A minibinder for a transglutaminase-like protein

The binder covers a surface made of loops near the target's N-terminus, the helices beside them and a short stretch further along the chain. The target is a transglutaminase-like domain-containing protein from the Bacteroidota/Chlorobiota group. All structures and outcomes here come from computation, not measurement.

Target sequence: MGLPDFAITSQESISQAFLAQKIFTFHQAIDIVRNLPYGRNSNKADLTSLFRDQRGTCSTKHAILKKLADEHHVHNLKLIMGMFRMNARNAPEVAGTLQASHLEYIPEAHCYLRYQDSRYDYTKKSSTPADFEGDLKEEIEIQPEQITDFKVEYHKKVIADWLAAHPAIKYSPEELWAIREKCIGDLAAQL

The starting minibinder, 63 residues long: NQYPLQITTEEVEGFAGMTEEEARAFIKRKIKEQGMKNAPKTLKRFLRVFRRYKKVKEEEAKQ

Folding the sequences together gives this model.
């Protein structure tokens, strides 16, 4: 790993949640989080729901790791929201939904970490930044609290602008969002 | 500039074989090597980590 390692010493809430799980270092926290199954959390505003749910998405997994680092004053670890073209090559799980909807790709918001000009993706054990880097169109730094309303609003705005720029696509923004929601279900499914 | 005291996962795992006196000496050495300004507070924090780690390991060994 190219990220710094440190012992979990903070008395703040995220650190205490990791210690309660008998996780004592940042690298141990990364390993546990990346090995959790992919799936939506019961409450994205409460990052400790990741432990209750025993799963997470790119948003909750990376937000909890960013928050853990912040509790130890590692502020040059950055939480990033990247807008990329999610397609059948970089996300094979969604290929069926894309084909059924006659879409080559959907603009998708992906959360990951940056540190010293490198990207790190702990969404799944097998995830790497190479999975999406070639299809990135935009990156913004966000704070952990922005994975809820802000992320959704930003993403919907990107989709609306994209549809306006592609009139051959006849879906309304609401219809496209429903297709996107099905894709998220596909990413969470195990088969 | 204000990174936490750097201690690797392997070094934390080494706590299992230490007494508290040995852990105190190890943590003091790390603090000195890394130039930490608030040594007493940092030492106290890391001894808490040591004691918690040892308690976990002792519980595992009983089963």
């Amino acid at each position: 790993m190219g990220l710094p390692d440190f012992a979990i010493t903070s008395q703040e809430s995220i650190s205490q949640a990791f210690l309660a799980q008998k996780i004592f270092t940042f690298h141990q926290a990364i390993d546990i989080v990346r090995n959790l199954p992919y799936g939506r959390n019961s409450n994205k505003a409460d990052l400790t729901s990741l432990f209750r749910d025993q799963r997470g998405t790119c948003s909750t997994k990376h937000a909890i790791l960013k928050k853990l680092a912040d509790e130890h004053h590692v502020h040059n670890l950055k939480l990033i929201m990247g807008m990329f073209r999610m397609n059948a090559r970089n996300a094979p799980e969604v290929a069926g939904t894309l084909q059924a909807s006659h879409l080559e790709y959907i603009p998708e918001a992906h959360c990951y970490l940056r540190y010293q000009d490198s990207r790190y993706d702990y969404t799944k054990k097998s995830s790497t930044p190479a999975d999406f880097e070639g299809d990135l169109k935009e990156e913004i730094e966000i704070q952990p609290e922005q994975i809820t309303d802000f992320k959704v609003e930003y993403h919907k705005k990107v989709i609306a602008d994209w549809l306006a720029a592609h009139p051959a696509i006849k879906y309304s923004p609401e219809e496209l969002w429903a297709i996107r929601e099905k894709c998220i279900g596909d990413l969470a499914a195990q088969l | 500039n204000q990174y936490p005291l750097q201690i690797t996962t392997e070094e934390v795992e080494g706590f299992a074989g230490m007494t508290e006196e040995e852990a105190r000496a190890f943590i003091k050495r790390k603090i000195k090597e890394q130039g930490m300004k608030n040594a007493p507070k940092t030492l106290k924090r890391f001894l808490r980590v040591f004691r918690r780690y040892k308690k976990v390991k002792e519980e595992e060994a009983k089963q």

Each design is built on the best one so far, the incumbent, and compared with it.

What happens when binder helix 3 changes arginine 48 to leucine and tyrosine 53 to glutamine? The modelled interaction gets much weaker. Leu48 loses arginine's faint contact with target Gln11, while Gln53 still rests on target Phe24, and binder Glu13 gains a hydrogen bond to target Gln28. An aromatic ring may suit Phe24 better than a polar amide, but neither mutation is tested alone.

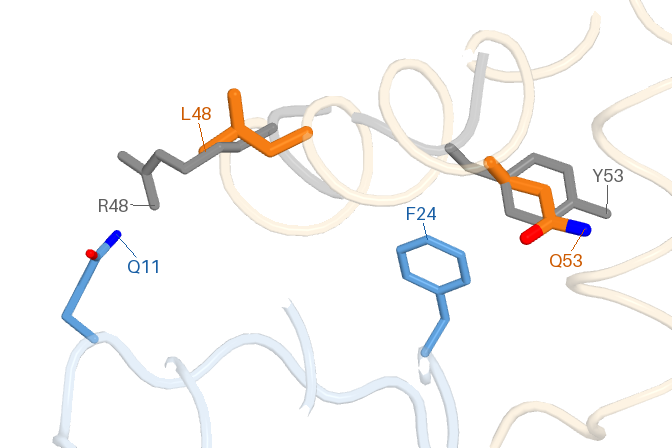
Tyrosine 53 to glutamine and arginine 48 to leucine, with old side chains gray, new ones orange, and target Gln11 and Phe24 blue. Each close-up shows one of several predicted models, with close polar atoms joined by dashes; the description keeps to bonds found in a majority of the models.

How do glutamine 6 to asparagine, in the binder's opening loop, and arginine 45 to histidine, in helix 3, fare? They come out far behind in the prediction. Gln6 originally brushes target Pro4 and Asp5, and Arg45 lies against target Thr9. The variant cannot be placed reliably, so the cause stays open.

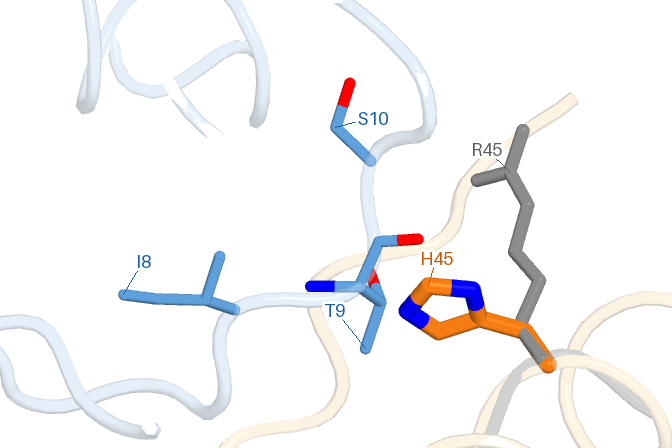
Arginine 45 to histidine, overlaid on the incumbent's pose beside target Ile8, Thr9 and Ser10.

What about isoleucine 7 to asparagine in that loop, with valine 12 to methionine in helix 1? This design underperforms badly in silico. In the incumbent, Ile7 skims target Asp5, Phe6 and Ala7, and Val12 meets target Thr25. Polar asparagine may be a poor neighbour for Phe6 and Ala7, though there is no dependable pose to check this against.

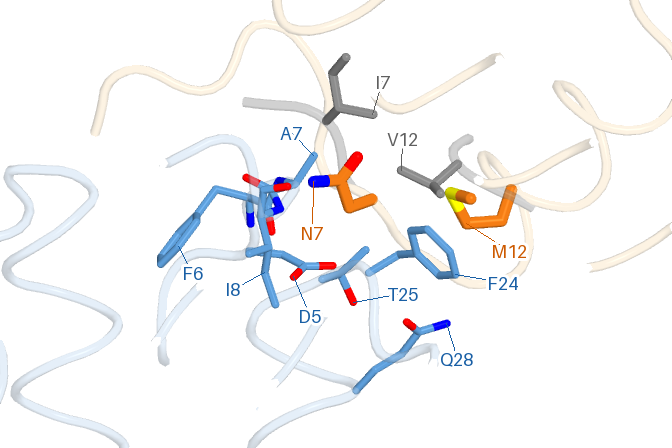
Isoleucine 7 to asparagine and valine 12 to methionine, overlaid on the incumbent's pose near target Asp5, Phe6, Ala7 and Thr25.

What follows from tyrosine 3 to proline and threonine 8 to serine, both in the opening loop? The modelled interaction gets much stronger, and this design becomes the incumbent. Tyr3's contact with target Val74 and hydrogen bond to Asn76 give way to a light touch on His72 and His73. Ser8 still grazes target Asp5 but no longer Thr25. Meanwhile, binder Ile7 gains backbone hydrogen bonds with target Asp5 and Phe6. Proline restricts the backbone and may help it align with the target's, although serine could also contribute.

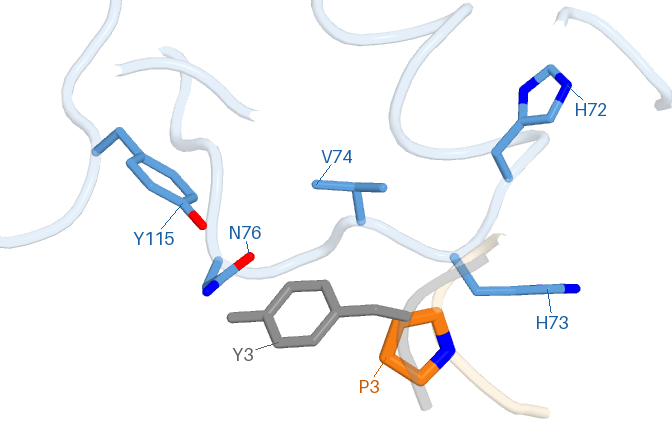
Tyrosine 3 to proline, with target His72, His73, Val74 and Asn76.

Does phenylalanine 46 to tyrosine, in helix 3, make a difference? It is predicted to stabilize the complex and is kept. Either ring lies on target Ala7 and Thr9. Elsewhere, binder Glu13 gains a hydrogen bond to target Gln28, and binder Ile7 loses its bond to target Asp5. The added hydroxyl may suit a partly polar setting, but the contacts give no clear explanation.

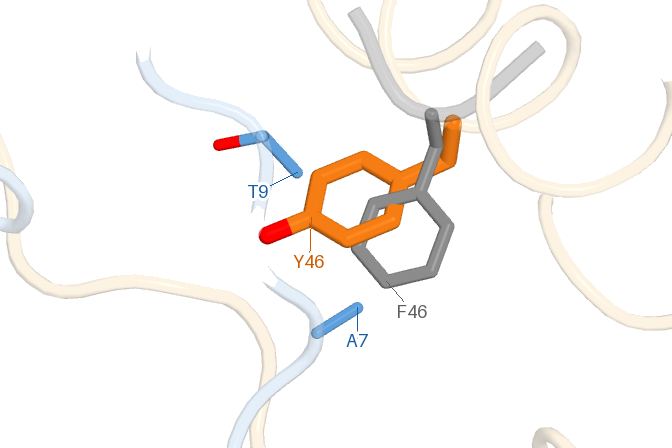
Phenylalanine 46 to tyrosine beside target Ala7 and Thr9.

How does threonine 9 to histidine, in binder helix 1, compare? It is predicted to destabilize the complex, so threonine stays. Histidine keeps the backbone bond to target Asp5 and the packing against target Thr25 and Gln28, but loses the side-chain hydrogen bonds to Asp5 and Thr25. Binder Glu13 also loses its bond, while Ile7 regains its own to Asp5. Threonine's small hydroxyl probably fits this polar spot better than a ring can.

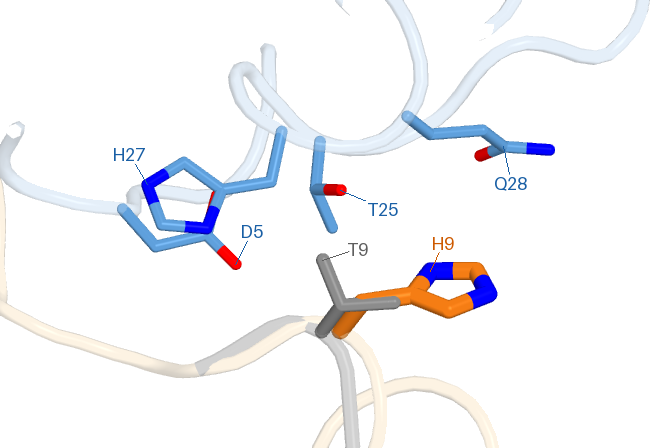
Threonine 9 to histidine among target Asp5, Thr25, His27 and Gln28.

And valine 56 to threonine, further along helix 3? The prediction is about level, and valine remains. Both residues sit against target Lys22 and Phe24, so their shared branched shape seems sufficient.

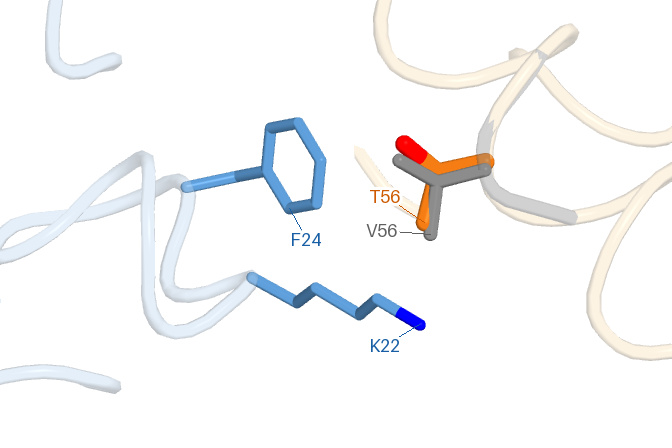
Valine 56 to threonine beside target Lys22 and Phe24.

What do arginine 45 to alanine and tyrosine 46 to histidine do in helix 3? Together they outperform the incumbent in silico, and both are carried forward. Each smaller residue still contacts target Thr9, though position 46 lets go of target Ala7. Binder Arg48 now hydrogen-bonds to the backbone of target Thr9 and leans on Gln11, and binder Ile7 recovers its bond to target Asp5. Less bulk may give Arg48 room to settle, but neither mutation can be credited alone.

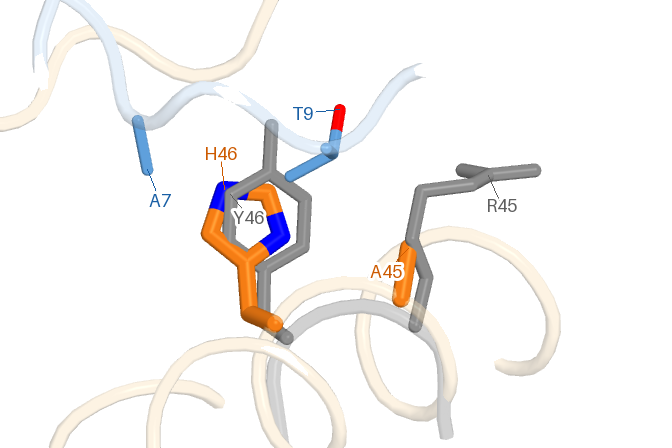
Tyrosine 46 to histidine and arginine 45 to alanine, with target Ala7 and Thr9.

Where do histidine 46 to leucine and valine 56 to threonine leave the design? It ties in the prediction, and the incumbent stands. Leu46 only grazes target Ala7 and Thr9, but binder Val49 now reaches Ala7, perhaps compensating. Thr56 again keeps valine's contacts.

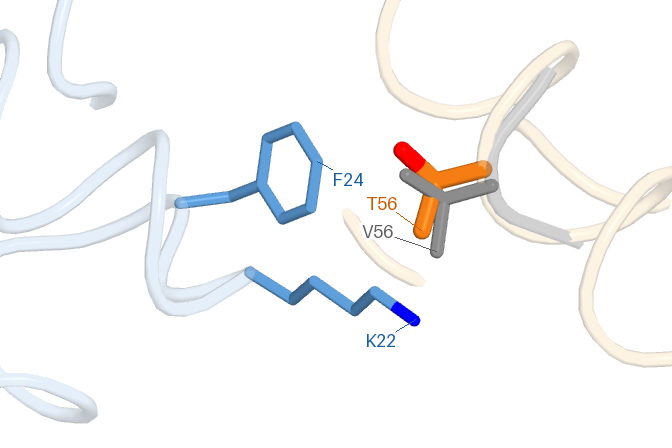
Valine 56 to threonine, shown with target Lys22 and Phe24.

What comes of enlarging valine 12 to methionine in helix 1 and valine 49 to isoleucine in helix 3? Predicted binding hardly moves, and neither is kept. Met12 adds target Ala7 and Phe24 to its Thr25 contact, and Ile49 spreads from target Thr9 to Ile8, Leu19 and Phe24. However, binder Ile7 loses its packing on target Phe6 and Ala7, and binder Thr9 its packing on Thr25, so the extra bulk may just trade contacts. Methionine's tolerance here suggests that Asn7 caused the earlier drop.

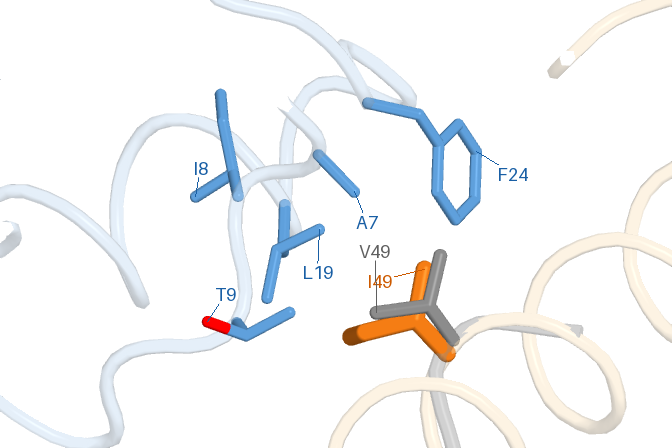
Valine 49 to isoleucine among target Ala7, Ile8, Thr9, Leu19 and Phe24.

Does glutamine 6 to lysine matter in the opening loop? The modelled interaction is essentially unchanged, so glutamine stays. Gln6 brushes target Pro4 and Asp5, and Lys6 only Asp5. Despite the opposite charges, no steady salt bridge appears.

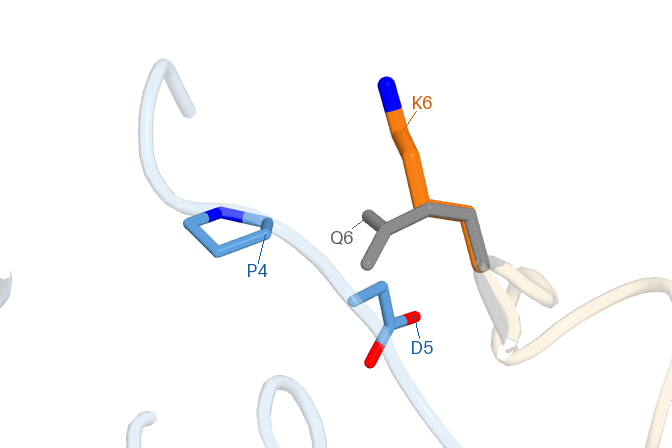
Glutamine 6 to lysine near target Pro4 and Asp5.

How does helix 3 take alanine 39 to glutamate with histidine 46 to leucine? The design matches the incumbent in silico without replacing it. Position 39 has no lasting target contact either way. Leu46 again loosens the hold on target Thr9 while binder Val49 picks up target Ala7.

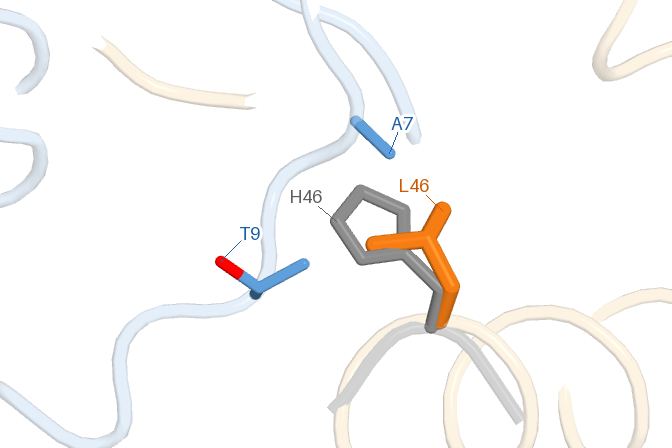
Histidine 46 to leucine beside target Ala7 and Thr9.

What of methionine 36 to leucine, in the loop before helix 3? It comes out even in the prediction and is set aside. Neither side chain steadily engages the target, which probably explains the tie.

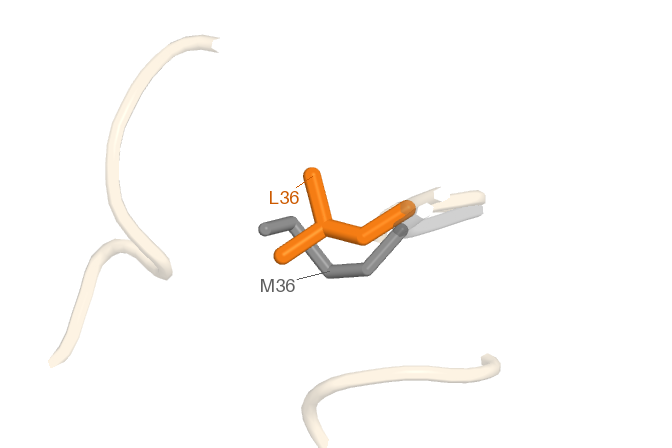
Methionine 36 to leucine, with no target residue close enough to draw.

What is the effect of leucine 5 to proline in the opening loop and glutamate 13 to histidine in helix 1? Predicted stability is similar, and the incumbent holds. Position 5 skims target Asp5 and Phe6 either way, while His13 loses the hydrogen bond to target Gln28, suggesting that bond is dispensable. The loop's contacts also shift: binder Gln6 settles on target Pro4, binder Pro4 leaves target Val74, and Ile7 stops packing against Phe6 and Ala7.

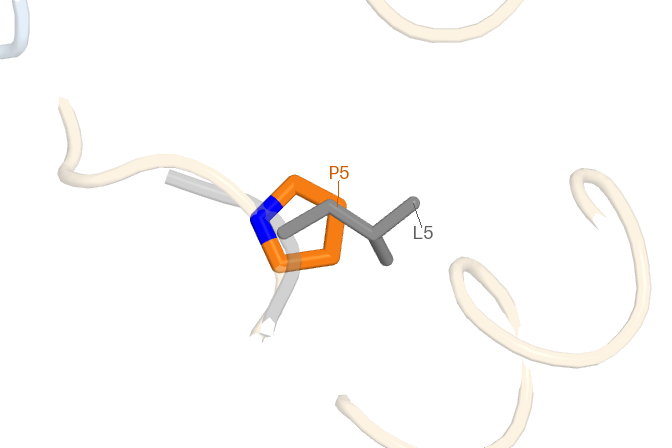
Leucine 5 to proline, with no target residue near enough to show.

How do asparagine 1 to glutamine, at the binder's tip, and histidine 46 to asparagine perform? They make no clear difference in silico and are not retained. Gln1 adds a hydrogen bond to the existing contact with target His73. Asn46, like leucine, only brushes target Ala7 and Thr9, with binder Val49 again reaching Ala7.

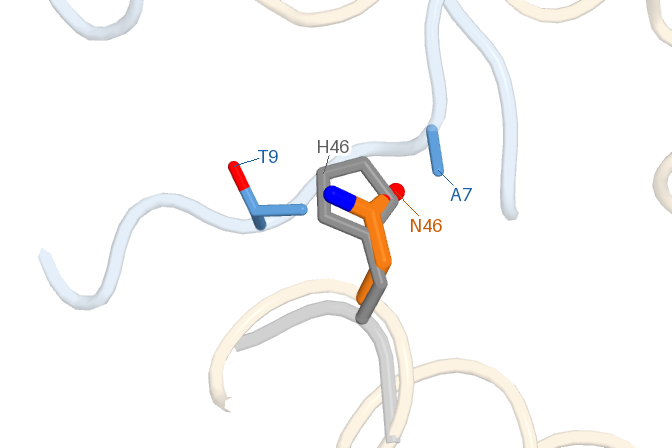
Histidine 46 to asparagine near target Ala7 and Thr9.

What results from isoleucine 7 to leucine with histidine 46 to methionine? The modelled interaction holds steady, and the incumbent remains. Leu7 loses the packing on target Phe6 and Ala7 but keeps the backbone bonds to Asp5 and Phe6, which may matter more. Met46 contacts target Ala7 instead of Thr9.

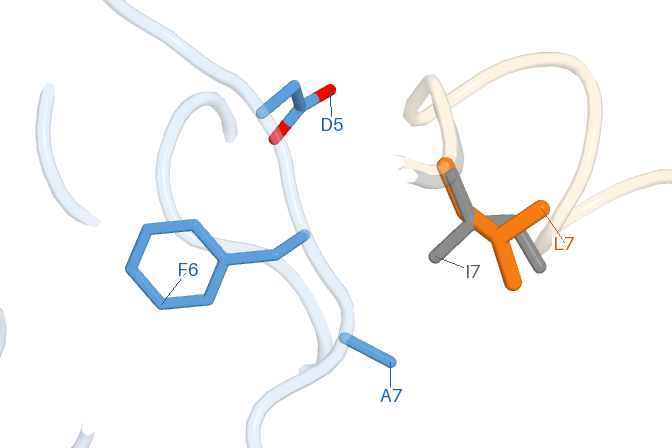
Isoleucine 7 to leucine alongside target Asp5, Phe6 and Ala7.

And asparagine 1 to threonine with proline 4 to methionine, both in the opening loop? The prediction puts them level with the incumbent, which stays. Thr1 loses contact with target His73, while Met4 keeps proline's partners, target Phe6, His72 and Val74, and extends to target Thr9. The changes may cancel, or both may be minor.

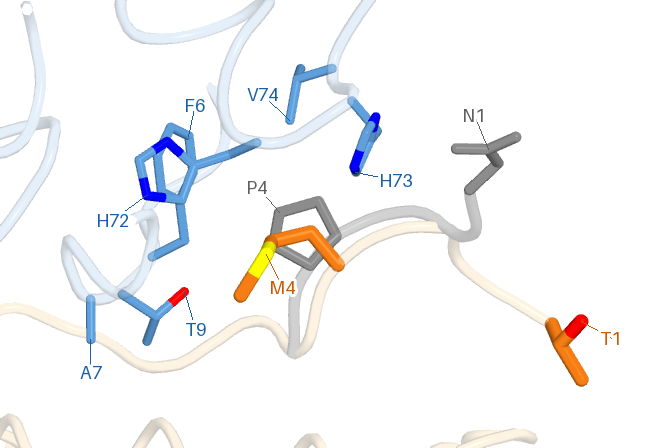
Proline 4 to methionine and asparagine 1 to threonine, with target Phe6, Thr9, His72, His73 and Val74.

The best design overall comes out far ahead of the start in the prediction, with a confidently modelled interface. It carries tyrosine 3 to proline, threonine 8 to serine, arginine 45 to alanine and phenylalanine 46 to histidine.

Its sequence: NQPPLQISTEEVEGFAGMTEEEARAFIKRKIKEQGMKNAPKTLKAHLRVFRRYKKVKEEEAKQ

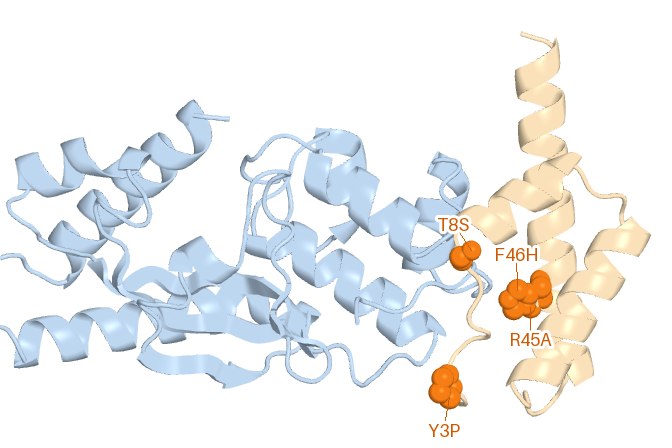
The whole complex, target pale blue and binder pale orange, with side chains that differ from the start as orange spheres.

What does this target want from a binder? The predictions favor an opening loop that pairs its backbone with target Asp5 and Phe6, with Pro3 and Ser8 together and nonpolar residues at positions 4 and 7. In helix 1, they favor a small hydroxyl at position 9, bonded to target Asp5 and Thr25. In helix 3, Ala45 and His46 join Arg48 and Val49 around target Thr9, although position 46 accepts several medium-sized side chains. Binder Arg52, Tyr53 and Val56 cover target Phe24.

The predictions argue against histidine at binder position 9 and, less certainly because the mutations come in pairs, against Asn7, Leu48 with Gln53, and Asn6 with His45. Extra bulk at positions 4, 12 and 49 brings no predicted gain in the combinations tried.